# Side-chain changes in a minibinder against an Exiguobacterium regulatory protein

The target is a component of the acetyl-coenzyme A synthetase regulation pathway from Exiguobacterium, possibly a single domain of it.

Target sequence: MLIEQIMKTKCITIQPTNSIAHAAELMQRHEIRHIPVTNARHELVGLIGLKELQSASSVFHPDTLHVDQQNSVSSIMQQTPITAHPLDFIEDAAILFYEHRLSCLPIVRGRRLVGLMTETDLLRTFVQLTGALEPSSQIEVRVENTAGTLAKIANLLAKTNINILNVLVYPTPDPYVRIVAFRVQTMNPIRIIEKLRKEGFDVLGPDVSR

Starting 68-residue minibinder: MRLEVEARGRRIFIAFDFEGYEREFEFELESEEEAEEYLRRIEAIKGYGDFRQMREVRKIIKALEEEQ

Computed backbone of the complex, before any changes:
Amino acid sequence: MLIEQIMKTKCITIQPTNSIAHAAELMQRHEIRHIPVTNARHELVGLIGLKELQSASSVFHPDTLHVDQQNSVSSIMQQTPITAHPLDFIEDAAILFYEHRLSCLPIVRGRRLVGLMTETDLLRTFVQLTGALEPSSQIEVRVENTAGTLAKIANLLAKTNINILNVLVYPTPDPYVRIVAFRVQTMNPIRIIEKLRKEGFDVLGPDVSR
Amino acid sequence: MRLEVEARGRRIFIAFDFEGYEREFEFELESEEEAEEYLRRIEAIKGYGDFRQMREVRKIIKALEEEQ
């Protein structure tokens, strides 16, 4: 999945000469926490977020706050924000968010701003990819040979005419044992679990006992 | 994935369809030799699996965009 498939393409932006007060107004009005700073050619020159605004607000600032807020956003913005390309994979974006503790990722072609991605956008995509919001059940199977077991389980599930929404393989404390989690498009997995157990698979859940 | 590339003089045209997302790019380079070099690099990428093709063609597109 490419970044451009999920990024916001209609971004609120400001120019580096715009005032800090204007940036704060836009954040409040549009309920956003980050604004890319672009020049007249729509090239990314910085990024301003709530952290920059809060740092610019002096604790000694009753009447002087207006003077600080009249300064340009270029004086407080992130000058070289971390960016990504619209053709990058979302996994690459996730690594950038994790490694650099980002809350916002501007998306550029060359220097031109073409989109924006937030942590919330990435989390929403993850939730969608798992199928967790769909009517479904998760079936967990303990396995020692994931490659052969995956093939057998997939063949069994194909016979049920039930869609697989997601497959994940989890490590366990035992390096020779993994858990294969299938999310299947049914609210009643009982027959699938029974078929898996009949074939000798170690189904950990959901519990369909007695 | 479909990946297509063509050089016409100093111009290079790149098109792909990745997971149903179709994109087309056109760049003008300083010379015909440079366009032919990028053509050869992209033709070599066609031998890879889809994800590697996408990753490699992105590197080339990004480099071409930075030269503009």

The site comprises target loop residues M1, L2, H85, L87, D88, F89 and G110, helical residues E4, Q5 and D92, and R109 on a strand. The binder faces it with strands 2 and 3 and helix 2. All structures and binding effects are computed and would need experiments to confirm them.

Changes are always in the binder. Each mutant is built from and compared with the reference, the best design so far, which is initially the starting sequence.

Mutant 1. Relative to the reference, Y21H, R55K and E65D make the design a better predicted binder. On strand 3, H21 still packs against target Q5, but its hydrogen bond moves from Q5 to target E4, which it also packs against. On helix 2, K55 keeps the contact with target F89, and the shorter D65 keeps the hydrogen bond to target H85 and the salt bridge to R109. Binder R58 newly touches target F89, and binder K62 pairs with target D88. The added contacts may explain the gain, and all three changes are carried forward.

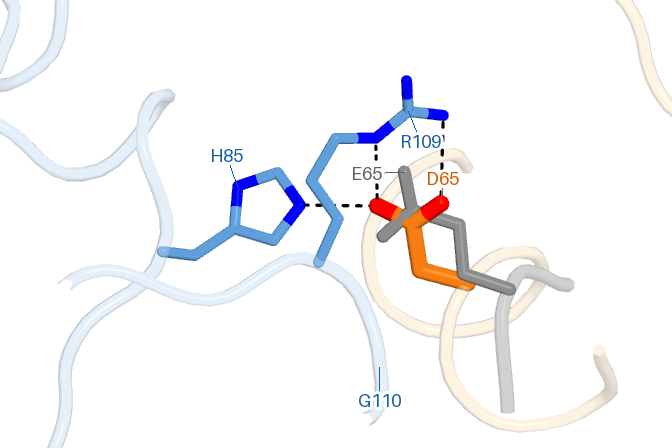
E65D beside target H85, R109 and G110, with the old side chain gray, the new one orange and target residues blue. In every panel, a dashed line is a polar contact in that particular model; only those that persist from model to model count as bonds in the text.

Mutant 2. Per the model, F25V and D65N probably lower affinity sharply. No reliable pose emerges. Valine shortens the strand 3 side chain that lies against target L87 and R109, and asparagine lacks the charge needed to pair with R109. Either loss could contribute.

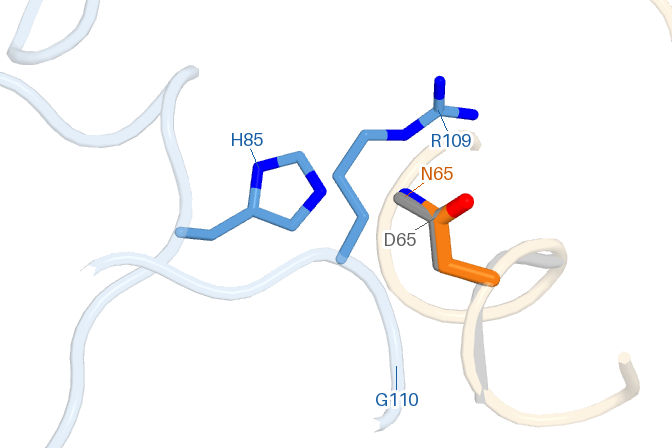
D65N laid onto the earlier design's pose, with target H85, R109 and G110.

Mutant 3. Per the model, F25L and K59D probably enhance recognition of the target. L25 only grazes target L87 and R109, where phenylalanine packed against both, and position 59 on helix 2 makes no stable target contact before or after. The contacts do not explain the gain. This mutant becomes the reference.

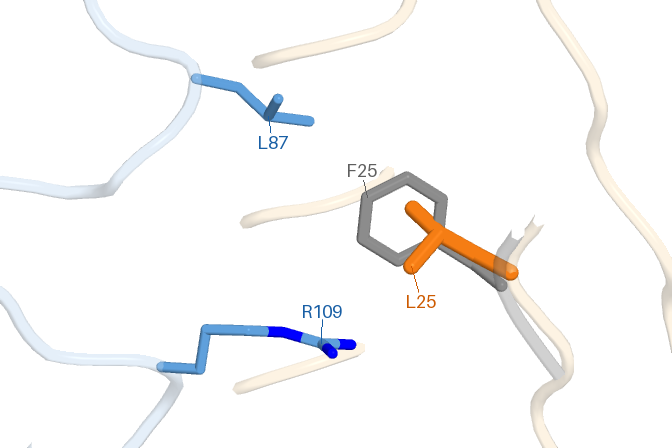
F25L with target L87 and R109.

Mutant 4. Swapping in F16H, F18Y and K62L is expected to leave a much weaker binder. The model cannot place it with confidence. The strand 2 changes add polar groups where phenylalanines meet the hydrophobic target residues L87, L2 and F89. Leucine at 62 also cannot form lysine's salt bridge to target D88.

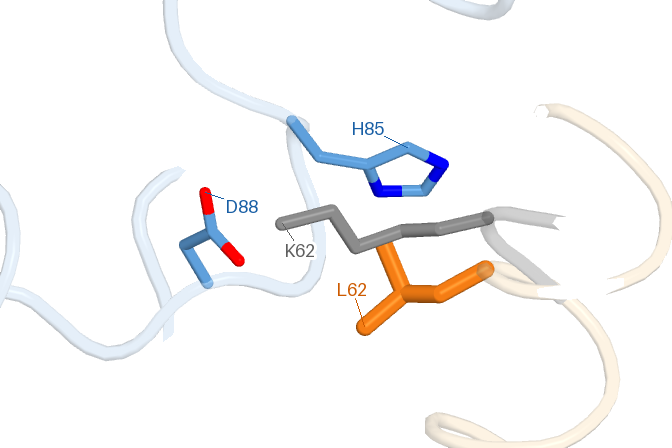
K62L with target H85 and D88.

Mutant 5. Relative to the reference, the mutant with H21Q and M54S is predicted to bind far worse. Its pose is uncertain. Glutamine can still form hydrogen bonds but lacks the ring that rests on target E4 and Q5. M54, on helix 2, spans target L2, L87 and F89, and a small, polar serine would probably leave that patch poorly covered.

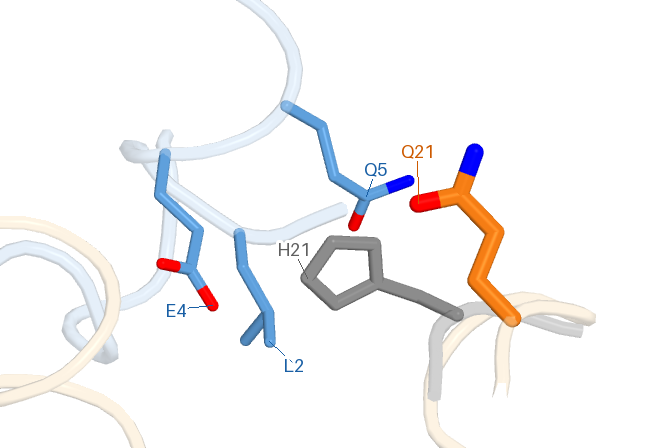
H21Q laid onto the earlier design's pose, with target L2, E4 and Q5.

Mutant 6. Relative to the reference, F18T, M54F and K62G make the design a far poorer predicted binder. No dependable complex results. Threonine removes the ring contacting target L2 and F89, while a rigid phenylalanine may not fit the space methionine fills. Glycine forfeits the contacts with target H85 and D88 and tends to destabilize helices.

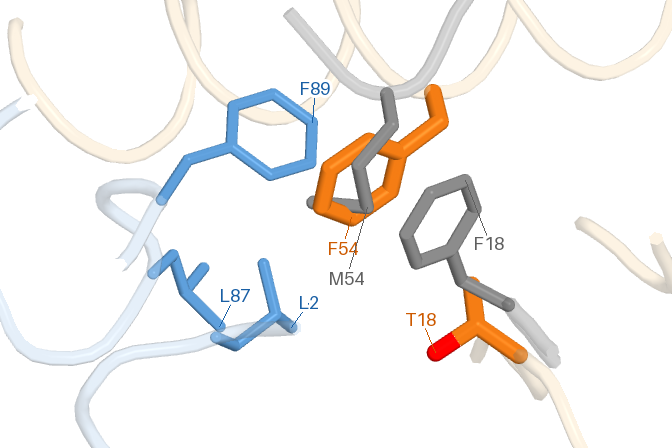
M54F and F18T with target L2, L87 and F89.

Mutant 7. Per the model, F27L and E66L probably lower affinity. Position 27 on strand 3 only brushes target R109, and position 66 on helix 2 only brushes target G110, both before and after. These marginal contacts do not account for the decline.

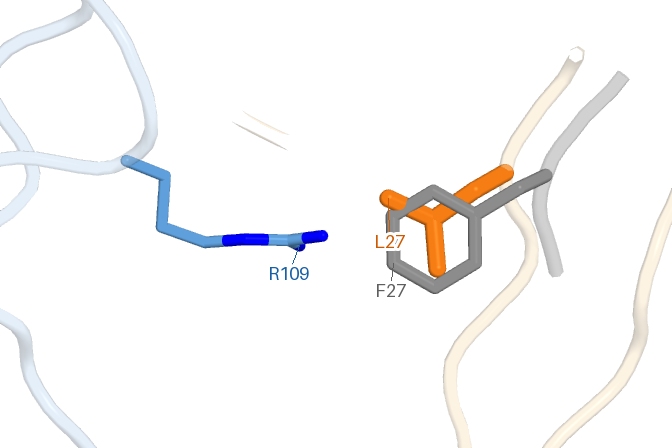
F27L with target R109.

Mutant 8. Per the model, R23N, I61V and D65W probably impair recognition severely. The binding pose is unresolved. R23 on strand 3 pairs with target E4, and D65 with target R109, so neutral replacements remove both salt bridges. Valine also trims the helix 2 side chain resting on target L87, with an effect that cannot be separated here.

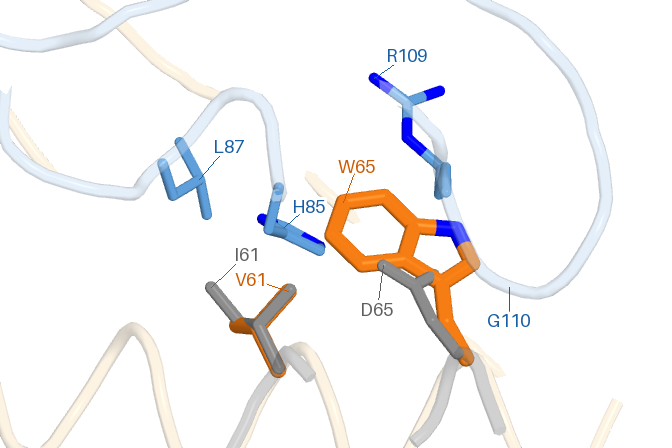
D65W and I61V with target H85, L87, R109 and G110.

Mutant 9. Swapping in F16L, R23Y and K62L is expected to weaken binding greatly. The model finds no convincing arrangement. Leucine keeps position 16 hydrophobic near target L87, but the other changes remove the positive partners of target E4 and D88, a plausible source of the loss.

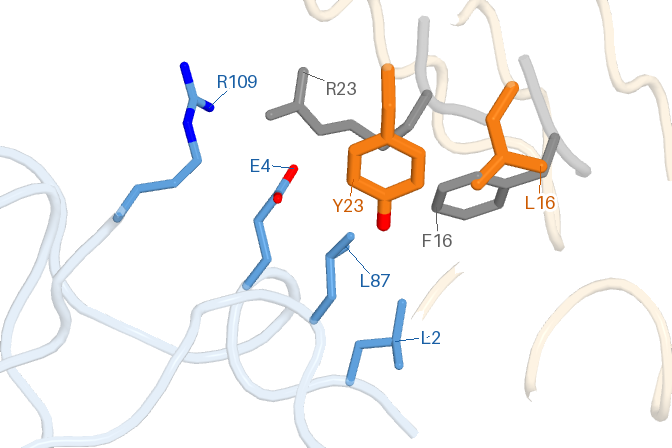
R23Y and F16L with target L2, E4, L87 and R109.

Mutant 10. Relative to the reference, the mutant with F16I, R23L and F51M is predicted to bind worse. I16 loses steady contact with the target. L23 packs on target L87 instead of pairing with E4, and binder H21 stops packing on E4 too. M51, on helix 2, retains the contact with target F89. The weaker hold on E4 may matter more than removing a positive charge near target R109.

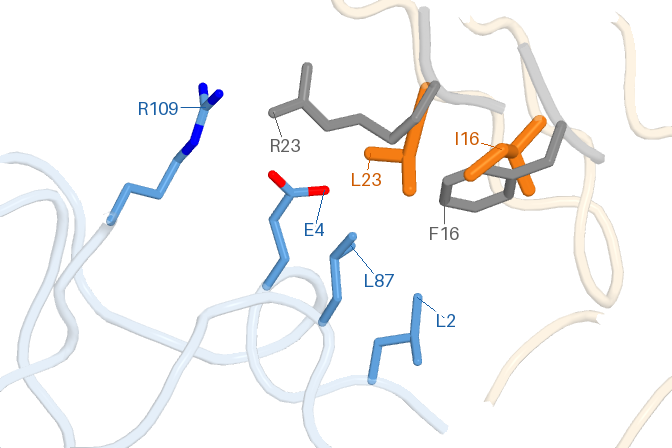
R23L and F16I with target L2, E4, L87 and R109.

Mutant 11. Relative to the reference, F51L and D65W make the design a much poorer predicted binder. L51 still meets target F89. W65 packs against target H85, L87 and R109 but loses aspartate's hydrogen bond and salt bridge. Binder F16 shifts from target L87 to L2, and binder M54 also leaves L87. New hydrogen bonds from binder E19 and E66 to the backbone of target M1 and G110, respectively, apparently do not compensate.

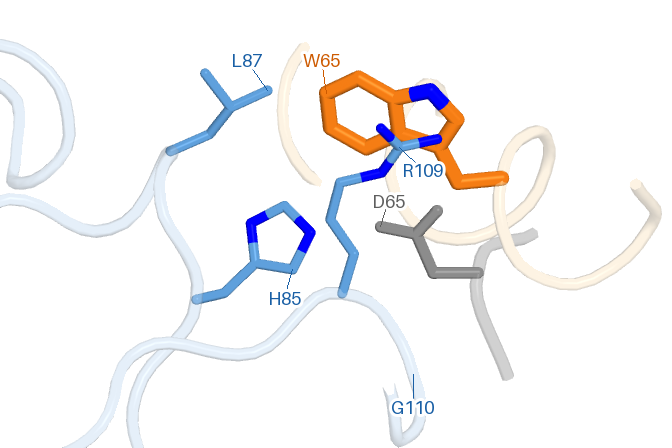
D65W with target H85, L87, R109 and G110.

Mutant 12. Per the model, R23N, R58L and D65T probably reduce affinity steeply. No pose is well supported. In the reference, R58 on helix 2 packs on target L87 and forms salt bridges to target D88 and D92. Leucine could keep only the packing, and the other changes remove the charges that pair with target E4 and R109.

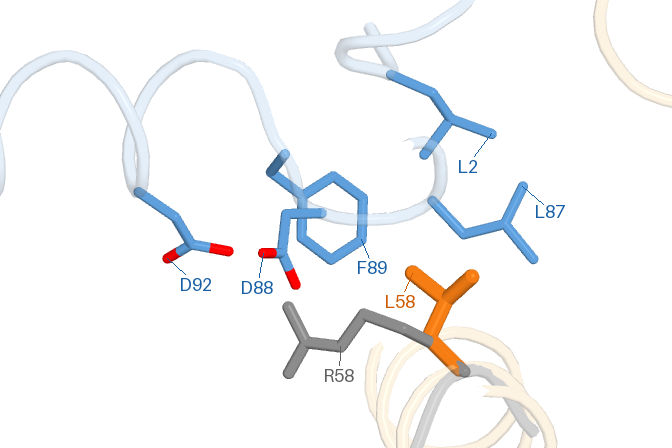
R58L laid onto the earlier design's pose, with target L2, L87, D88, F89 and D92.

Mutant 13. Per the model, K55R and R58W probably impair recognition greatly. The binder's placement is unreliable. K55R restores the starting residue at a position that now only skims target F89. R58W is the likelier cause, since it puts a bulky, neutral ring opposite the acidic target residues D88 and D92, but it is not tested alone.

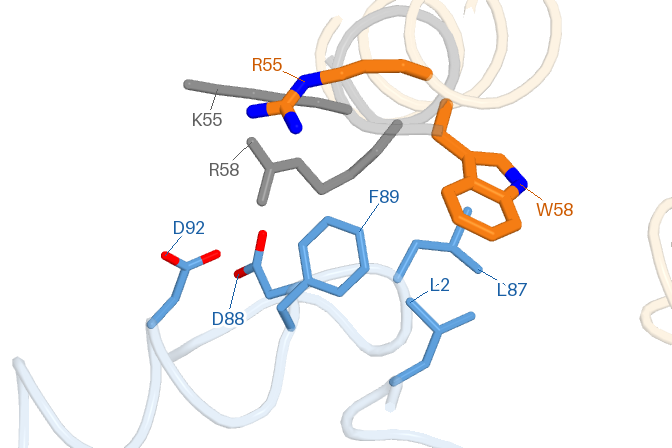
R58W and K55R with target L2, L87, D88, F89 and D92.

Mutant 14. Swapping in H21Y, R23K and E66D is expected to leave a roughly equally good binder. Y21 keeps the contacts with target E4 and Q5 and adds packing on L2. K23 preserves the salt bridge to E4 without the close approach to the positive target R109. D66 remains marginal to target G110. Conserved chemistry probably explains the tie, and the reference stands.

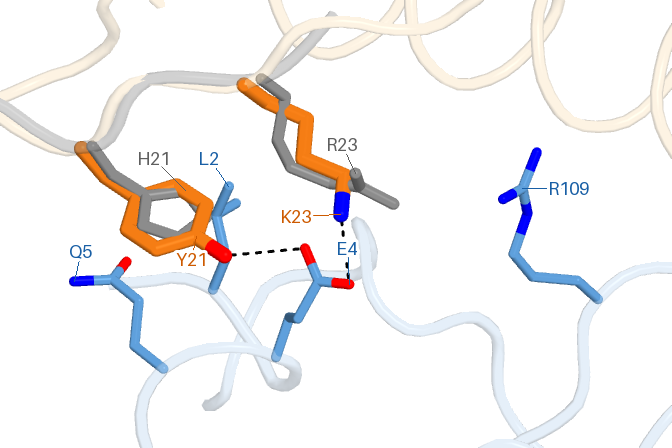
H21Y and R23K with target L2, E4, Q5 and R109.

Mutant 15. Relative to the reference, the mutant with F18L and R23N is predicted to bind much worse. L18 reaches target L2 but not F89, and N23 offers target E4 a hydrogen bond in place of a salt bridge. Binder F51 also leaves F89, and binder H21 loses its bond to E4 and its packing on Q5. Both the hydrophobic and polar contacts seem to loosen, although binder L25 now packs on target R109.

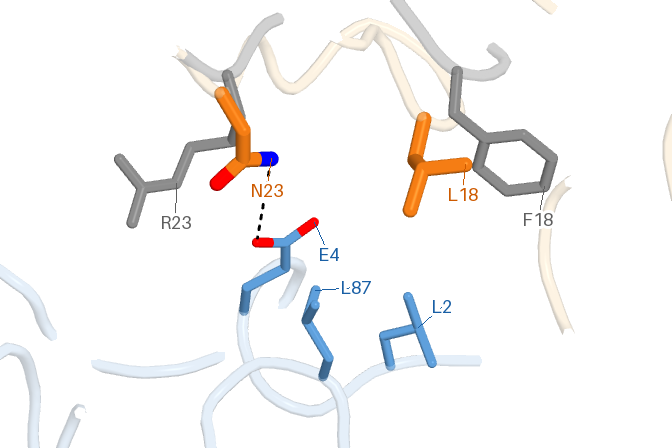
F18L and R23N with target L2, E4 and L87, the old binder laid onto the new pose.

Mutant 16. Relative to the reference, L25G and K55M make the design a far poorer predicted binder. M55 packs more fully on target F89, but G25 has no steady target contact. Binder H21 loses target E4, and binder R58 stops packing on target D88. Glycine may unsettle strand 3, which would matter even where direct contact is light.

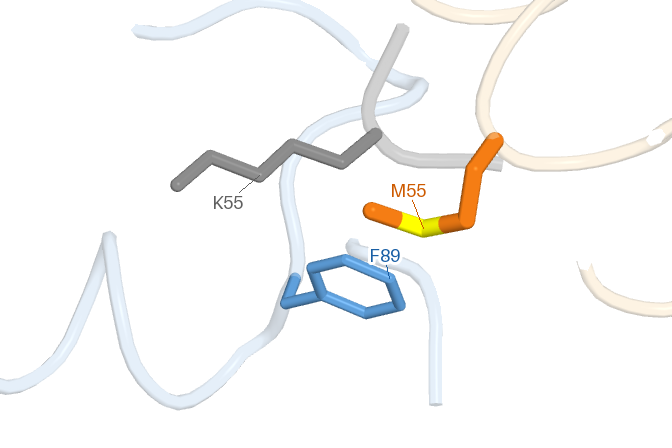
K55M with target F89.

Mutant 17. Per the model, I61V and L64I probably boost affinity. V61 keeps the packing on target L87 and adds H85, while position 64, also on helix 2, has no stable target contact in either form. Binder F16 moves from target L87 to L2, and binder E19 gains a hydrogen bond to the backbone of target M1. Those two shifts also occur in mutant 11, so they do not ensure a gain. The smaller valine may let the helix seat better, though neither change is isolated. Both are kept.

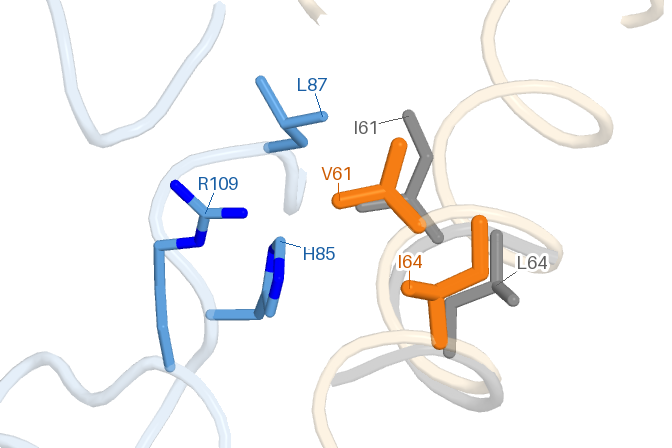
I61V and L64I with target H85, L87 and R109.

The best design overall is mutant 17, which carries Y21H, F25L, R55K, K59D, I61V, L64I and E65D. It has a confidently modelled interface and is predicted to bind far better than the start.

Final sequence: MRLEVEARGRRIFIAFDFEGHERELEFELESEEEAEEYLRRIEAIKGYGDFRQMKEVRDIVKAIDEEQ

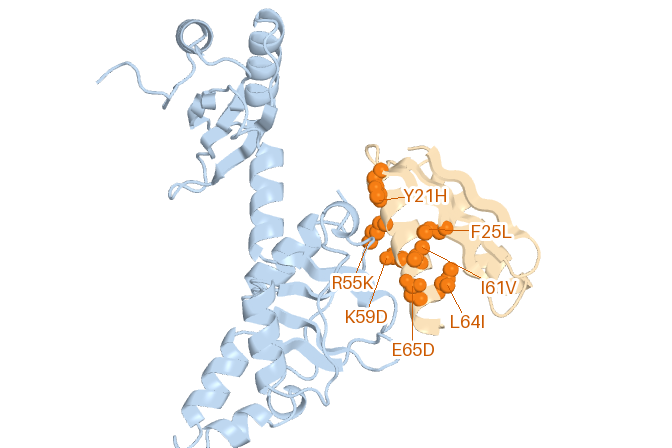
The whole final complex, with the target pale blue, the binder pale orange and side chains that differ from the start as orange spheres.

The predictions favor hydrophobic cover over target L2, L87 and F89, supplied by binder F16, F18, F51, M54 and V61. Around it they favor matched charges: arginine or lysine at binder position 23 for target E4, R58 for target D88 and D92, K62 for D88, and an acid at 65 for target R109 and H85. A ring that can hydrogen bond, histidine or tyrosine, suits position 21 against target E4 and Q5.

They disfavor neutral residues at 23, 58, 62 and 65, polar or smaller replacements at 16 and 18, serine or phenylalanine at 54, and valine or glycine at 25, where leucine is accommodated. Because every mutant combines changes, these preferences are inferred from patterns across mutants.